# Designing a nanobody against redox protein fmp46

The target is the mitochondrial redox protein fmp46 from leotiomyceta, or possibly one domain of it.

Target sequence: MFRAGKTLDVITLFHRPSVQASVRAQTVLRQAAAQASQSATEDQASDHSHQNATVTRTDPFDLEVTEAPPTPDQLRSIFEYVGSGRAGELVKGAASESDALRKVKEDGGLFIRPVTVDWNEGRAVIGDNDSEILKLLKMDKKSEAGP

Starting nanobody: QVQLVESGGGLVQAGGSLRLSCAASGRTDSINVMGWFRQAQGKEREFVATIVSAINYIYYTNSVKGRFTISRDDATNTVYLQMNSLKPEDTAIYYCAAARFLRLRLVQRPDFYDYWGQGTQVTVSS

Here is the predicted structure of the unmutated complex.
């Protein structure tokens, strides 16, 4: 009886304008968001599968760019997305996830940017690697290849 | 460590309105997702609406779009469900739910939510 509704795809960039890598990530994401919007208006096929086969993005996404640090629960979610043992890659000087949560609450500047987060699929990319960002969005060259 | 308390249910005639409230207490700064589910007699619990204040995300199941409005008072950690143009099909126990993690793909699934209220009965007579 559960009725599947359309899920809004929200992508957040945790941004710091003074960091060149973060500016590069923002540019890639803005271009990807524009491209996804254009592709969605041309595609009427419904998405009825989430299998691990070659799934391509068929829907636009909302890009949120924020300079605010993640909330504690957002940060817990990001840790879940990237996997255990990566707290130090996300928060400067953090020895553990508990330590990272405490540090960011005290000083949001310790959260390392850029970080791109897909809240729908539960994925995140640390840094400005274009290929990894596009892969996160399911918009890498395989997915966008022409005829 | 989070408690959710619903209120505002009752009996109303078709076409009428009710406003449900869900007050959250305890470690409420750890809540990132709040939503409403409902369960009619003899049916499975179904998703109604969700709100994620941090990213201004609101989503409704199709059968309530345009009739129901979810909102949140951040100062009091209270979520509301304004239900207008009520139909007998809306009769159910309405549950407030809250989750710690942001996983928007999962917000329609009951097993995603960490905390649940006791429920409040809404009965819509014809």

The starting design, a 126-residue VHH, settles into no reliable position on the target. All structures and binding effects here come from computation, and none has been tested experimentally. Residues are numbered sequentially along each chain, without an antibody numbering scheme, and mutations are always in the binder.

## The binder's CDR2 and CDR3 loops

Problem: What does Y59N do in CDR2, where Tyr59 has no established target contact?

Solution: Predicted affinity is essentially unchanged, and the starting design stays. The placement remains uncertain, so the tie says little about this position.

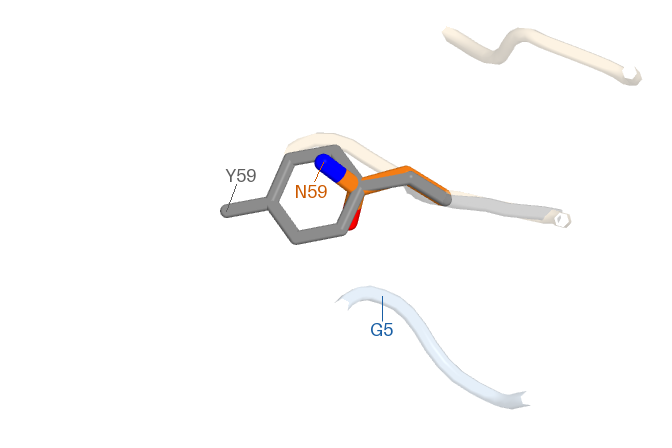
Y59N near target Gly5, with the earlier binder overlaid on the variant's pose, the old side chain gray, the new one orange and target residues blue. Each close-up shows one of several predicted models, with close polar atoms joined by dashes; a bond that most other predictions lack is treated as absent in the text.

Problem: Leu104 in CDR3 also has no known partner. How does L104H fare?

Solution: This variant is inferior by the score. Histidine is more polar than leucine, but without a trustworthy pose no contact explains the loss.

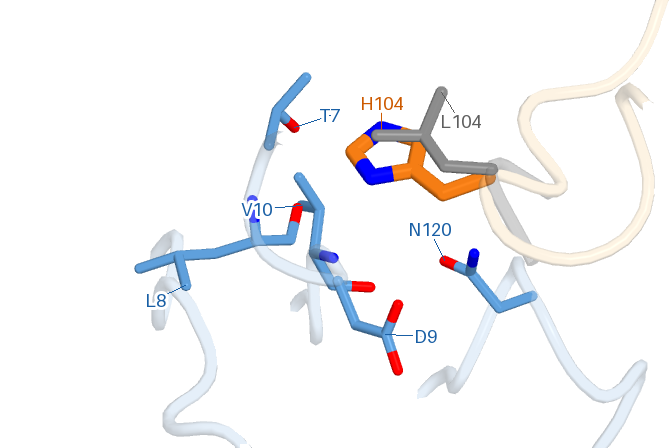
L104H near target Leu8, Val10 and Asn120, with the earlier binder overlaid on the variant's pose.

Problem: What happens when L102N and R103H together replace two CDR3 residues with no defined contacts?

Solution: Predicted affinity falls. The variant gives up a hydrophobic side chain and a positive charge, and it still has no settled pose. Neither mutation can be blamed alone.

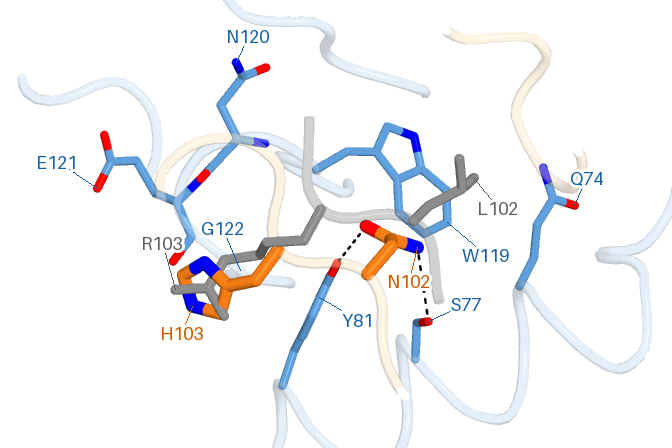
L102N and R103H near target Tyr81, Trp119 and Glu121.

Problem: Arg103 and Arg105 have no established partners. What comes of pairing R103L with R105Y?

Solution: The pair is inferior by the score, so the starting design stands. Losing two positive charges may matter, but the uncertain placement cannot confirm this.

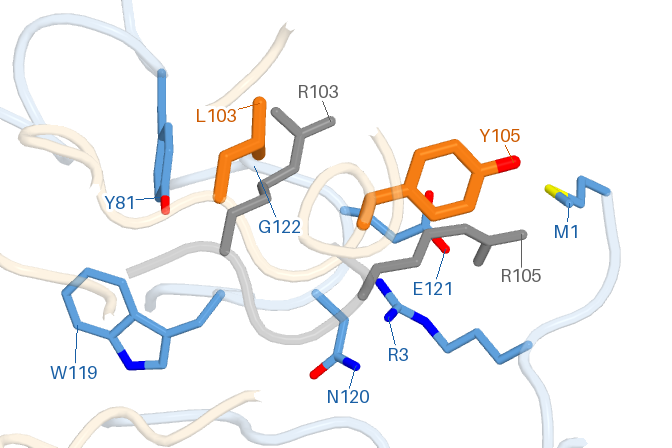
R103L and R105Y near target Trp119, Asn120 and Glu121.

Problem: How does A54M affect CDR2, where Ala54 has no assigned contact?

Solution: Predicted affinity rises, and this becomes the best design so far. The binder now has a credible pose, with Met54 resting against target Asp73 and Gln74 in a helix and Trp119 in a loop. The long, flexible side chain probably bridges a space that alanine cannot.

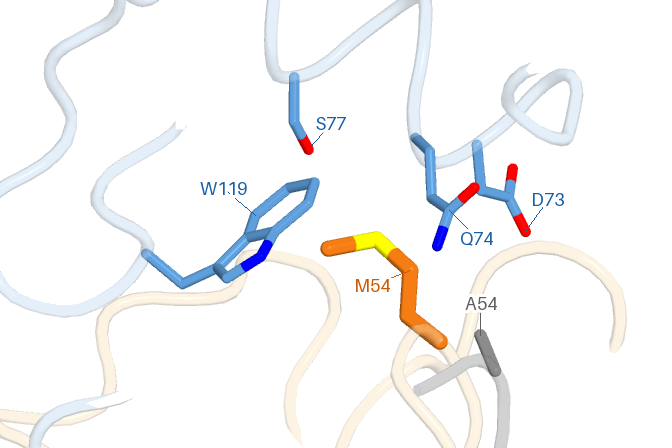
A54M near target Asp73, Gln74 and Trp119, with the earlier binder overlaid on the variant's pose.

Problem: With Met54 in place, binder Leu102 lies against target Trp119, and its backbone hydrogen-bonds to target Tyr81. What does L102M do?

Solution: Predicted affinity falls sharply, and the pose becomes unreliable. Methionine is also hydrophobic, so leucine's compact, branched shape may be what counts.

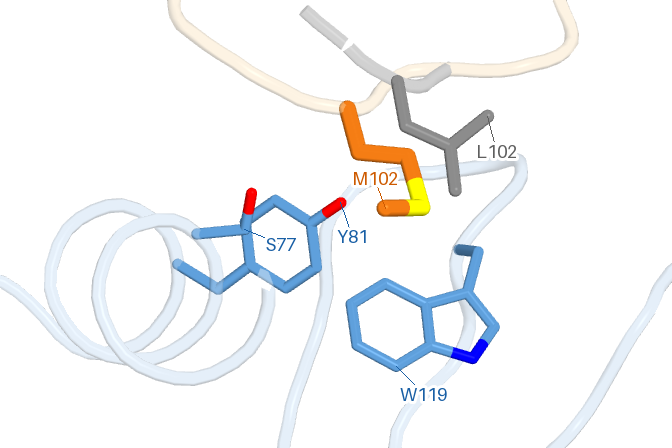
L102M near target Ser77, Tyr81 and Trp119.

Problem: Binder Tyr59 now rests on target Lys6 and Thr7. What is the effect of Y59T?

Solution: The variant is inferior by the score and has no dependable pose. Threonine retains a hydroxyl but probably cannot cover this target loop as the ring does.

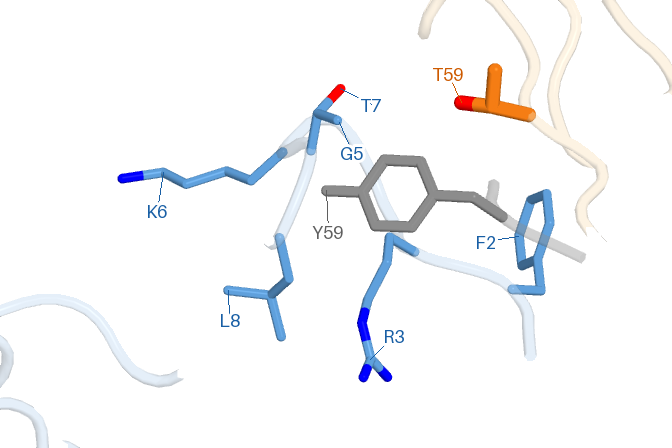
Y59T near target Lys6, Thr7 and Leu8.

Problem: How does Y59S compare with the same Tyr59, lying against target Lys6 and Thr7?

Solution: Predicted affinity falls and the placement becomes uncertain, again suggesting that a small polar group cannot replace the ring. A54M remains the only mutation kept.

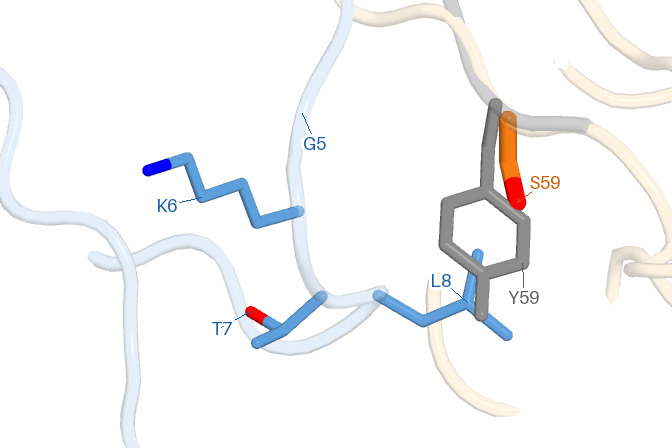
Y59S near target Lys6, Thr7 and Leu8, with the variant overlaid on the earlier design's pose.

## CDR1 and CDR3

Problem: Val33 in CDR1 makes no consistent target contact. What follows from V33I?

Solution: The variant is superior by the score and is carried forward. Ile33 has no consistent contact either, but binder Tyr57 now meets target Thr7, binder Phe101 meets target Arg76, and binder Arg105 forms a salt bridge with target Asp9. The extra carbon may help indirectly by adjusting how the loops sit.

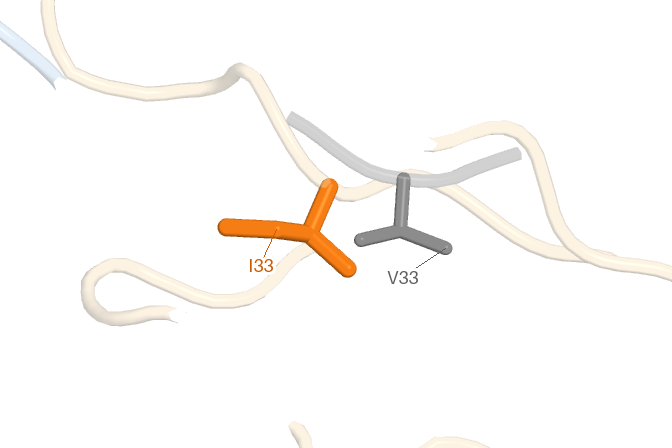
V33I, with no target residue close enough to draw.

Problem: Binder Ile31 only grazes target Asp73, and binder Arg100 has no stable partner. What do I31S and R100P do together?

Solution: Predicted affinity rises, and both join the best design so far. Ser31 makes no lasting contact, while Pro100 brushes target Ser77. Binder Asp29 gains contact with target Arg76, and binder Ile55 loses contact with target Val10. Proline may stiffen CDR3, but the two contributions cannot be separated.

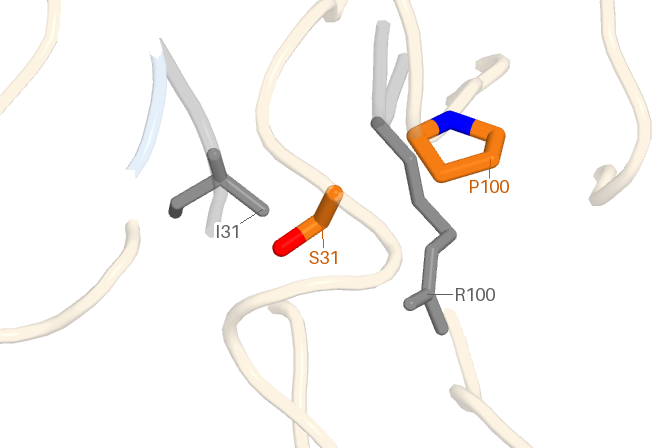
I31S and R100P, with no target residue close enough to draw.

Problem: Binder Phe101 sits against target Arg76 and Glu80. How does the larger ring of F101W fare?

Solution: It is inferior by the score, so phenylalanine stays. Trp101 touches target Ser77, Glu80 and Tyr81 but not Arg76, while binder Arg103 gains packing and a hydrogen bond to the backbone of target Glu121. The added contacts do not explain the loss, though the bulkier ring may fit the helix less comfortably.

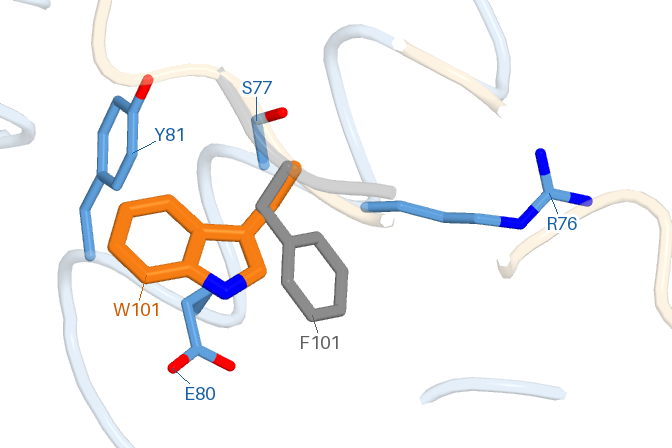
F101W near target Arg76, Ser77, Glu80 and Tyr81.

Problem: Binder Leu102 touches target Trp119, and its backbone now hydrogen-bonds to target Ser77 and Tyr81. What does L102Y do?

Solution: Predicted affinity falls steeply, and no convincing pose remains. Together with the methionine result, this suggests a site particular about shape, where leucine helps position the backbone for those bonds.

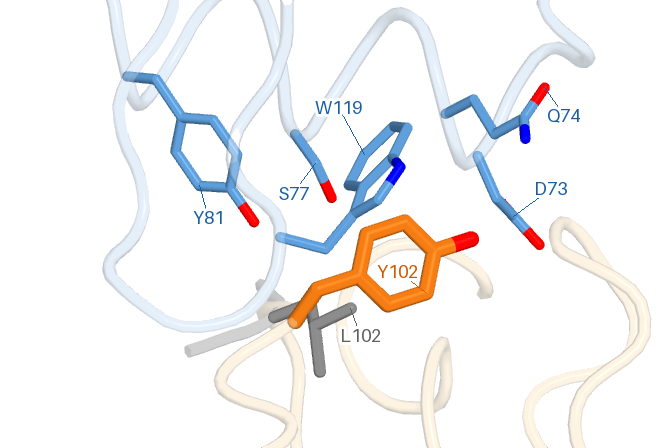
L102Y near target Ser77, Tyr81 and Trp119.

Problem: Binder Leu106 has no persistent target contact. What happens when L106G removes its side chain?

Solution: Predicted affinity rises, giving a new best design so far. Gly106 has no persistent contact either. Binder Tyr57 trades its packing on target Thr7 for a hydrogen bond to that residue's backbone, packs against target Gly5 and hydrogen-bonds to target Asp62. Binder Asp29 and Asn32 lose their respective contacts with target Arg76 and Asp73. Glycine may free CDR3 enough for the binder to settle differently.

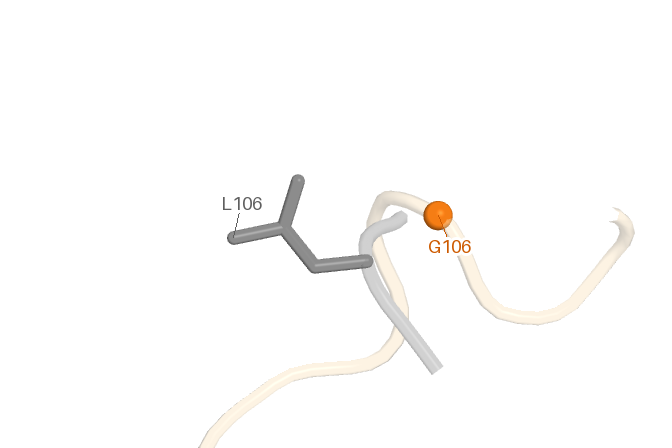
L106G, with no target residue close enough to draw.

## CDR2 beside the target's helix and N-terminal segment

Problem: Binder Met54 contacts target Asp73, Gln74 and Trp119, with a backbone hydrogen bond to Gln74. What is the effect of M54D?

Solution: The variant is far inferior by the score and is set aside. Asp54 keeps the backbone bond and adds a hydrogen bond to target Thr71, but puts a negative charge beside target Asp73. The pose shifts: binder Asn32 hydrogen-bonds to Asp73, binder Ile51 and Asn56 leave target Phe2, and Asn56 loses its backbone pairing with target Arg3. Repulsion and lost packing probably outweigh the new bonds.

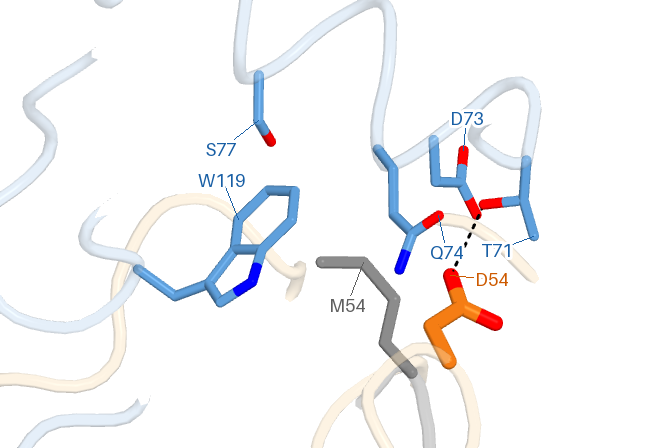
M54D near target Thr71, Asp73, Gln74 and Trp119.

Problem: Binder Tyr59 now covers target Lys6, Thr7 and Leu8. What does Y59Q do?

Solution: Predicted affinity falls a long way, so tyrosine stays. Gln59 touches and hydrogen-bonds to target Thr7 alone, and the pose shifts. Binder Tyr57 and Phe101 gain packing on target Thr7 and Ser77 respectively, but binder Ile51 and Asn56 lose target Phe2, and binder Met54 loses target Trp119. The broad ring appears to steady the docked binder, a role that the Y59N tie, which lacked a reliable pose, could not reveal.

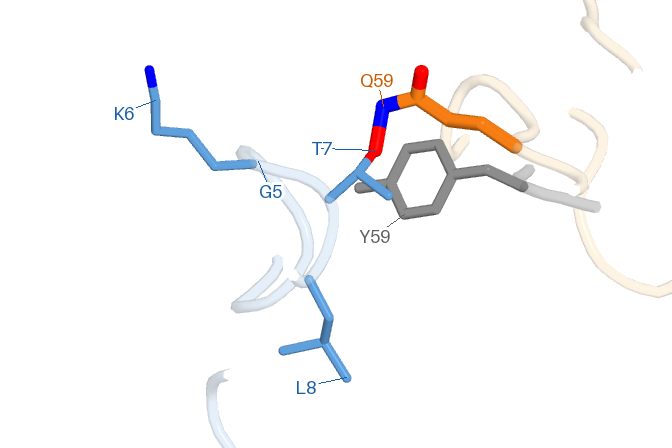
Y59Q near target Lys6, Thr7 and Leu8.

## The complex and the target's preferences

The best design overall carries I31S, V33I, A54M, R100P and L106G. It is far superior to the start by the score, and its interface is modeled with confidence.

Final sequence: QVQLVESGGGLVQAGGSLRLSCAASGRTDSSNIMGWFRQAQGKEREFVATIVSMINYIYYTNSVKGRFTISRDDATNTVYLQMNSLKPEDTAIYYCAAAPFLRLRGVQRPDFYDYWGQGTQVTVSS

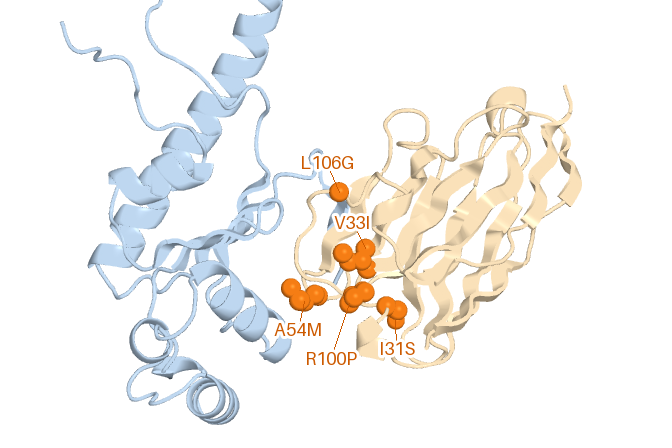
The final complex, with the target pale blue, the binder pale orange and side chains that differ from the start as orange spheres.

The predictions favor a CDR2 that runs along the target's N-terminal segment. Binder Asn56 and Ile58 pair backbone to backbone with target Arg3, and Ile58 also with Gly5. Binder Ile51, Ser53, Asn56 and Ile58 gather around target Phe2, while binder Tyr57 offers a ring and hydrogen bonds to target Thr7 and Asp62. Position 59 does best with tyrosine across target Lys6 to Leu8.

Target Trp119 draws hydrophobic side chains from both loops: Met54, Ile55, Phe101 and Leu104. Binder Leu102 rests on target Glu80 and bonds through its backbone to target Tyr81. Binder Leu104 and Arg105 pair with the backbone of target Trp119 and Asn120, and Arg105 forms a salt bridge with target Glu121. Binder Val107 and Gln108 cover target Leu8.

The models also favor Ile33, Gly106 and the Ser31 and Pro100 pair, which probably act through loop shape. They disfavor a negative charge at binder position 54, smaller polar replacements for Tyr59 in the docked binder, tryptophan at 101, and methionine or tyrosine in place of Leu102.